# Designing an antibody Fv against a DUF4406 domain-containing protein

The target, a DUF4406 domain-containing protein: MRIYISGKMTGLDKKEYVGKFNAAEKRLRGEGYEVINPVTVDAYGLDYEKSMAIDLILLESCDGIYMLDNWKESKGARIERNHAMSMGIIILYENQPVFQKFTDSIRSVTEKITEVAGI

The starting Fv, numbered sequentially along each chain, with its residues marked VH or VL to distinguish them from the target's: VH: QVQLVESGPEMRKPGESLKISCKTSGYTTTFSSSAWVRQLPGKGLQWMGIISFMTGIARYHPSVQGHVTMSTDSSLTTAYLQWSSLKASDTGIYYCARFELKLDETRYTESWGQGTLVTVSS VL: DIQLTQSPDSLAVSLGERATINCKSSQSLADSYYDFNFLAWYQHKSGQPPKLLFFWGSIRDSGVSDRFSGSGSGTDFTLTIDNLQAEDVALYYCQHIRGVRKNFGQGTKLEIK

This is the structural model for those sequences.
């Protein structure tokens, strides 16, 4: 299972947002997830439109999006969350029990697939 | 605003293939996706799935997974819905929707095609 | 695996009166940390494509009359049409927007009494 990390970068000091994203990555990897951390894309110094395009492509390869607490203050994070919702990517929030919500969503999809397949 | 034009009505027999289209008229962006929604006779609306123009990744409702294929063209203006083997139960009206995301806004716009009537009978 | 049940299946309301359509979800559609719900409302008139009315439970789409309102949370949602007009005759659907299974309710037919 692969999770994309989404949150505020613009308007924060680089050490602050890199620290927040990397802490979230460490937490999610510690829980056994693959992680896409867009701080890597940010490091290339591309303009906003190019960075967002790459980030949205990376997001589309994920099963879930993990929203940092400051996401509402970020236009880019709000765009990413809305896109994840449209594409059917599971939305998770930093201050929620990640396992319970993610497991419940996966179980629902798995149960439907099992019903269709007759297993 | 963009306009979506779906391909014309189709008549087929069970077992035949079919590919219908939904073409965007006017401005397009690479930050867009298309969804398909159908209405079967005497039934309500049914979500079928969505495809990204950026990646070509499609996400299907399980009820149609393996039965239909969604795709896009290389110009990123046209979404397709395709059957390799139609069933009589596929008879219905098929609507496309297009979601356009502009990076200077936090929401995308939603546009709909006029619908394609697909009739599958012996 | 989320089921949506609308009530009533059909409804006749006099011009200028209020129409109320209910949608019940088999599972909560609330985002427990934020003030929105994974629910949309659509209007579908014969011979026309579906039209989005509300997303995230209660947020009106642009161009939708303020006579329409969306309310509710969790498992129970309501679409309200005040001062009913002839052009409001349509089928109305709720839809959950959680995941790939974006199921619609069965629909509610609204007619002028």
């Amino acid at each position: 299972m692969r999770i994309y990390i989404s949150g505020k970068m613009t308007g924060l000091d680089k050490k602050e947002y890199v620290g927040k994203f990397n802490a979230a990555e460490k937490r999610l990897r510690g829980e056994g997830y693959e992680v896409i951390n867009p701080v890597t894309v940010d490091a290339y110094g591309l303009d906003y439109e190019k960075s967002m395009a790459i980030d949205l492509i990376l997001l589309e390869s994920c099963d879930g999006i993990y929203m940092l607490d400051n996401w509402k203050e970020s236009k880019g994070a709000r765009i990413e969350r809305n896109h994840a919702m449209s594409m059917g990517i599971i939305i998770l929030y930093e201050n929620q029990p990640v396992f319970q919500k993610f497991t419940d969503s996966i179980r629902s999809v798995t149960e439907k697939i099992t019903e269709v397949a007759g297993i | 605003q963009v306009q979506l034009v779906e391909s014309g009505p189709e008549m087929r027999k069970p077992g035949e293939s079919l590919k219908i289209s939904c073409k965007t008229s006017g401005y397009t962006t690479t930050f867009s996706s298309s969804a398909w929604v159908r209405q079967l006779p005497g039934k309500g609306l049914q979500w079928m799935g969505i495809i990204s123009f950026m990646t070509g990744i499609a996400r299907y409702h399980p009820s149609v997974q393996g039965h239909v294929t969604m795709s896009t063209d290389s110009s990123l203006t046209t979404a397709y819905l395709q059957w390799s083997s139609l069933k009589a139960s596929d008879t219905g009206i098929y609507y496309c929707a297009r979601f356009e995301l502009k990076l200077d806004e936090t929401r995308y716009t939603e546009s709909w095609g006029q619908g394609t009537l697909v009739t599958v009978s012996s | 695996d989320i089921q949506l049940t609308q009530s009533p299946d059909s409804l006749a309301v006099s011009l200028g009166e209020r129409a109320t359509i209910n949608c019940k979800s088999s599972q909560s559609l609330a985002d427990s940390y934020y003030d929105f719900n994974f629910l949309a409302w659509y209007q579908h008139k014969s011979g026309q494509p579906p039209k989005l009315l509300f997303f995230w439970g209660s947020i009106r789409d642009s161009g939708v009359s303020d006579r329409f309102s969306g309310s509710g949370s969790g498992t129970d949602f309501t679409l309200t049409i005040d001062n009913l007009q002839a052009e409001d005759v349509a089928l109305y659907y709720c839809q959950h927007i959680r995941g790939v299974r974006k199921n619609f309710g069965q629909g509610t037919k609204l007619e002028i009494k």

All structures and outcomes here are computed predictions, and no binding has been measured.

## Trial 1

What does removing a methyl group in CDR-H3 with VH T106S do? The design ranks about level with its parent, the best design so far, which stays. Serine trades threonine's packing against K75 and R78 for I79 and keeps the backbone hydrogen bond to N82, so the methyl seems dispensable.

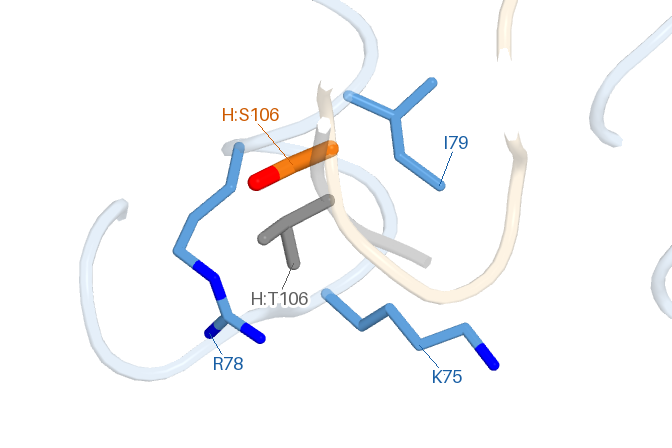
VH T106S near K75, R78 and I79, with the old side chain gray, the new one orange and target residues blue. Only one of the repeated predictions is pictured each time, with dashes for its possible hydrogen bonds; only those that persist from model to model count as bonds in the text.

## Trial 2

How does a rigid proline fare in CDR-L1, with VL S32P? The ranking hardly moves, and the parent is retained. Serine only grazes Q96 and K101, and proline still brushes Q96, so little is apparently at stake.

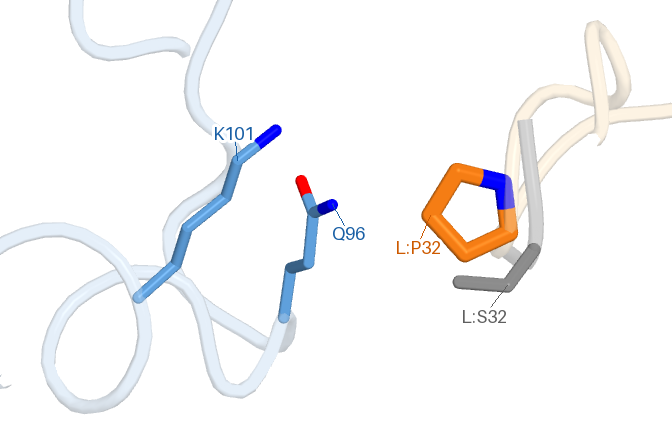
VL S32P with the target's Q96 and K101.

## Trial 3

What follows from combining VL F36W, VL I97L and VL R101K? The result ranks alongside the parent and is set aside. In CDR-L1, tryptophan adds W71 to the existing contact with R81. In CDR-L3, leucine meets M85 as isoleucine does, and lysine loses the arginine's contact with the like-charged K112. These changes may be minor or may cancel.

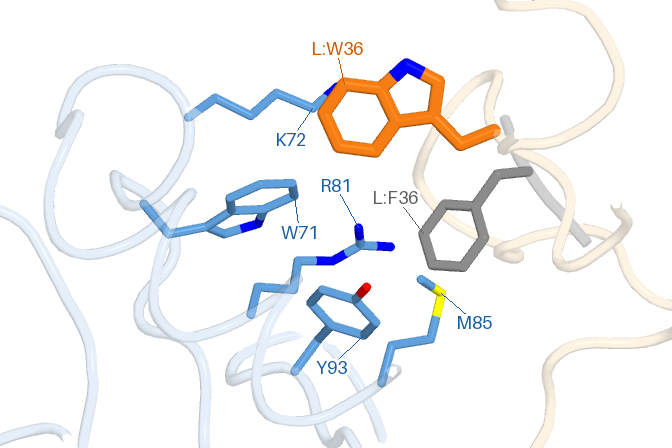
VL F36W among W71, K72, R81, M85 and Y93.

## Trial 4

Where do VH T55S, VH Y108F and VL K102W leave the design? It ranks far lower, so the parent stands. Serine in CDR-H2 keeps the hydrogen bond to E60 but loses packing against I57 and E60, while phenylalanine in CDR-H3 still meets S86.

In CDR-L3, tryptophan lies against S86 and G88, giving up lysine's hydrogen bond to the M85 backbone, and VL V100 loses G88. A bulky ring may disrupt this spot, though no substitution is tested alone.

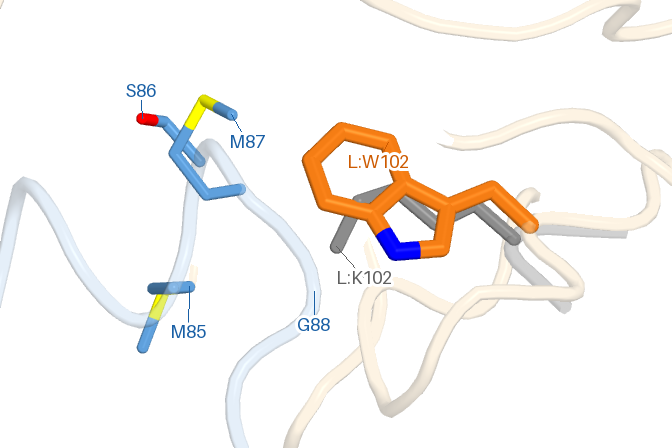
VL K102W beside M85, S86, M87 and G88.

## Trial 5

What happens when VL Y33N puts a small amide in place of a CDR-L1 ring? This design ranks higher and becomes the parent. Tyrosine packs against N95 and Q96 and hydrogen bonds to the N95 backbone, whereas asparagine makes just a hydrogen bond to N95. VH M54 also gains I57. A compact polar residue may suit this polar edge better.

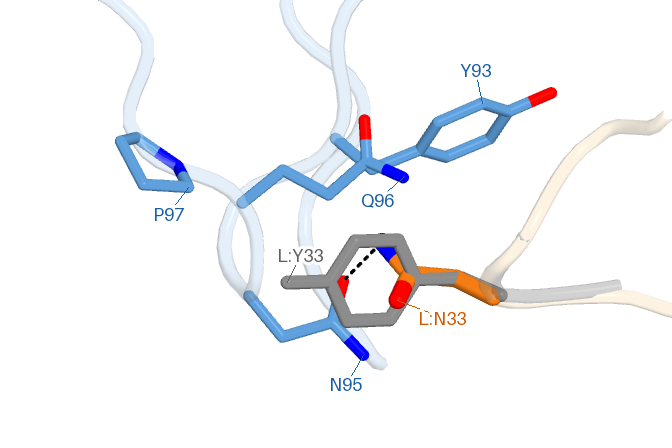
VL Y33N with Y93, N95, Q96 and P97.

## Trial 6

Does side-chain branching matter in CDR-H3, as in VH L101I? The substitution ranks higher and is carried forward. Leucine rests on I79, but isoleucine reaches L56 and H83, and VH Y108 picks up M85. Since size and hydrophobicity are alike, the likely explanation is a shape that fits better between the target's helices.

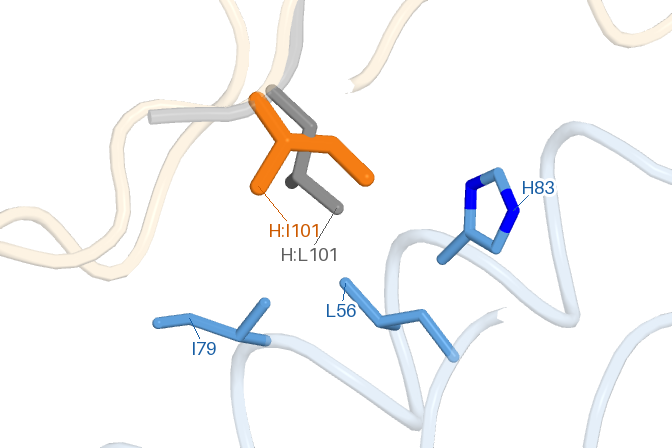
VH L101I among L56, I79 and H83.

## Trial 7

And what of the neighboring position, with VH K102P? It ranks lower, leaving the parent in place. Both lysine and proline have only marginal contact with I79, but the surroundings shift. VH E105 gains a salt bridge to R78, while VH L103 loses its packing against E49 and M52. Proline's constrained backbone may reshape CDR-H3 at a cost the salt bridge cannot repay.

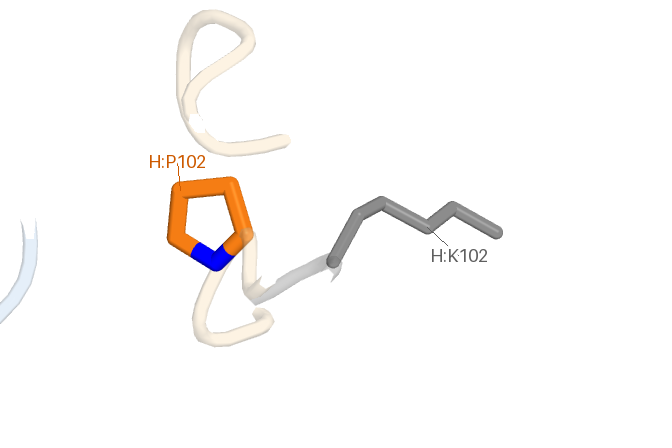
VH K102P, with no target residue close enough to be drawn.

## Trial 8

How do VH F99I, VH Y108W and VL R98Y perform together? They rank higher, and all three pass into the new parent. In CDR-H3, isoleucine only skims S86, as phenylalanine does, and tryptophan adds N82 to the contact with M85. In CDR-L3, an arginine with no lasting contact gives way to a tyrosine lying against the target's I90 and F99.

Broader coverage of nonpolar surface plausibly helps, even though VH I101 loses L56, but the credit cannot be divided.

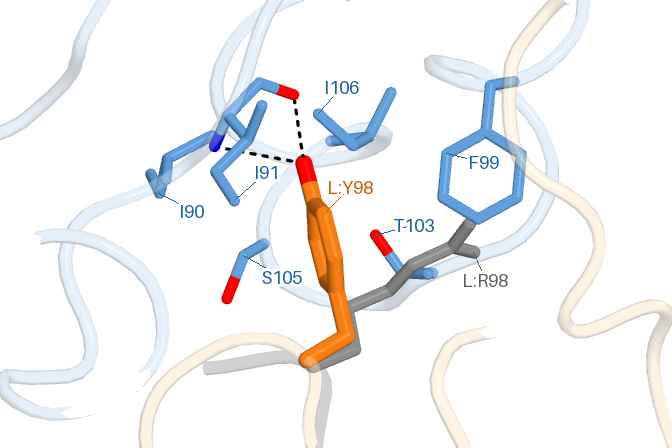
VL R98Y with I90, I91, F99, T103, S105 and I106.

## Trial 9

What comes of VH F31I, VL F38V and VL G99Q? The combination ranks lower and is dropped. The CDR-H1 contact moves from A53 to L56, and valine in CDR-L1 meets M85 where phenylalanine meets I91. In CDR-L3, glutamine reaches I90, whereas glycine only brushes G88. VH W108 also slips from M85 to S86. Losing aromatic bulk or glycine's flexibility could each be responsible.

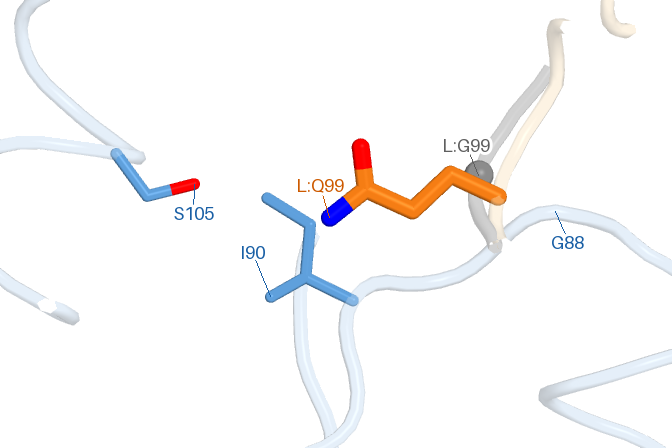
VL G99Q near G88, I90 and S105.

## Trial 10

What if VL N33S shortens this CDR-L1 side chain further? The rank is essentially unchanged, and asparagine stays. In the current parent, asparagine merely grazes K72 and Q96. Serine forms a hydrogen bond to K72 without evident benefit, suggesting that the earlier gain owes more to removing tyrosine than to a particular bond.

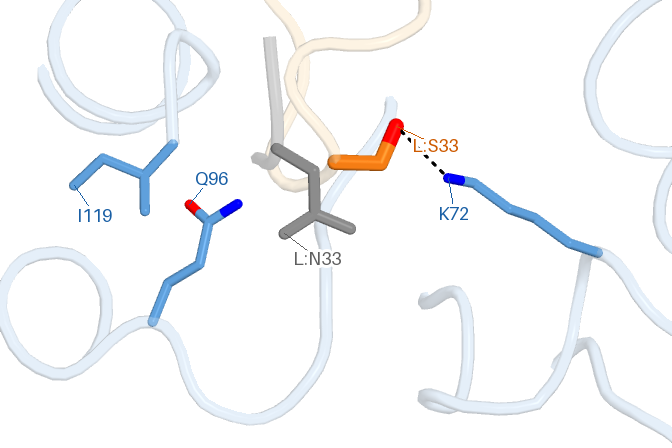
VL N33S with K72, Q96 and I119.

## Trial 11

What is the effect of VH I50V, VL Q27N and VL N33T? They rank on a par with the parent, which is kept. Valine in CDR-H2 preserves isoleucine's packing against M87. In CDR-L1, neither residue at VL 27 engages the target, and threonine only skims K72. These conservative changes seem to leave the main contacts intact.

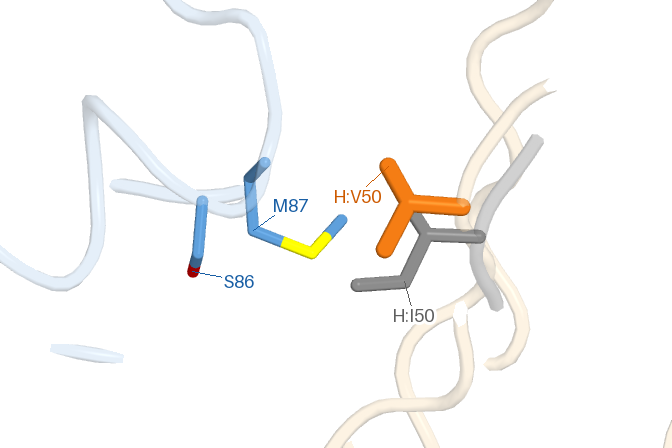
VH I50V beside S86 and M87.

## Trial 12

How does the design respond to VH D104G, VL D31P and VL G99K? It ranks much lower, and none is adopted. Glycine in CDR-H3 loses a faint contact with K75, and lysine in CDR-L3 remains at the fringe of G88.

The clearest loss is in CDR-L1, where aspartate forms a salt bridge with R81 and packs against Y93, and proline does neither. VL W56 also loses its hydrogen bond to N82. The missing charge is a plausible cause, though all three substitutions could alter loop shape.

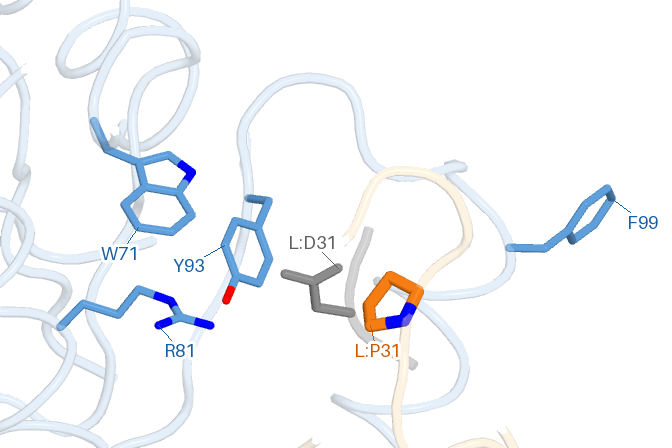
VL D31P with W71, R81, Y93 and F99.

## Trial 13

What do VH S52L, VL S28H and VL N33S bring? The design ranks far below the parent and is discarded. In CDR-L1, histidine loses a slight contact with the target's F99, and serine at VL 33 is neutral when tried alone.

In CDR-H2, leucine keeps M87 but presses against E60, to which serine donates a hydrogen bond. VH T55 loses its own bond to E60 too. Despite a new salt bridge from VH R59, stripping hydroxyl partners from this carboxylate is the likeliest explanation.

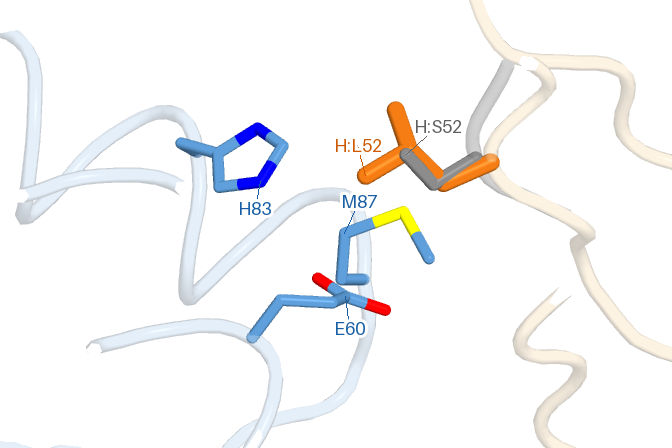
VH S52L near E60, H83 and M87.

## Trial 14

Where does the design land with VH M54S, VL N33Q and VL F36I? Lower than the parent, which holds its place. Methionine in CDR-H2 spans L56, I57 and E60, while serine scarcely reaches E60. In CDR-L1, glutamine stays peripheral, isoleucine swaps phenylalanine's W71 contact for R81, and VL D35 loses its salt bridge to K72. Reduced hydrophobic packing in either loop could account for the drop.

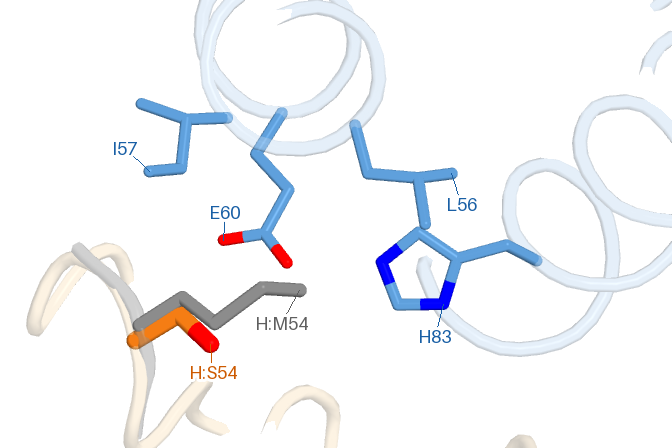
VH M54S with L56, I57, E60 and H83.

## What this target wants

The best design comes from trial 8 and ranks far higher than the start, with a confidently predicted interface. It carries VH F99I, VH L101I, VH Y108W, VL Y33N and VL R98Y.

Its sequence: VH: QVQLVESGPEMRKPGESLKISCKTSGYTTTFSSSAWVRQLPGKGLQWMGIISFMTGIARYHPSVQGHVTMSTDSSLTTAYLQWSSLKASDTGIYYCARIEIKLDETRWTESWGQGTLVTVSS VL: DIQLTQSPDSLAVSLGERATINCKSSQSLADSNYDFNFLAWYQHKSGQPPKLLFFWGSIRDSGVSDRFSGSGSGTDFTLTIDNLQAEDVALYYCQHIYGVRKNFGQGTKLEIK

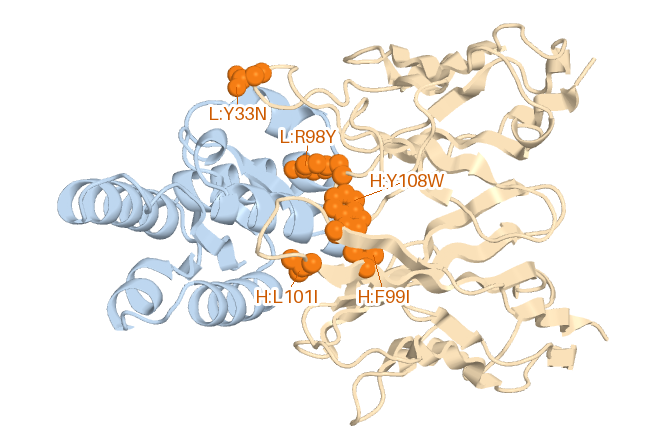
The final complex, with the target pale blue, the binder pale orange and side chains that differ from the start as orange spheres.

The predictions favor hydrophobic side chains along the target's helices: VH M54 on L56 and I57, VH I101 on H83, and VH L103 on E49 and M52. Aromatics appear to suit VH 108 and VL 56 around M85, and VL 98 against I90 and F99.

The modelled polar anchors are the hydroxyls of VH S52 and VH T55 at E60, the acid of VL D31 at R81, and the amine of VL K102 at the M85 backbone. VL 33 seems best kept small and polar.

The predictions argue against proline at VH 102 and, less certainly because they come in combinations, against bulk at VH 52 or VL 102, replacing VL D31 or VL G99, and shrinking VH M54.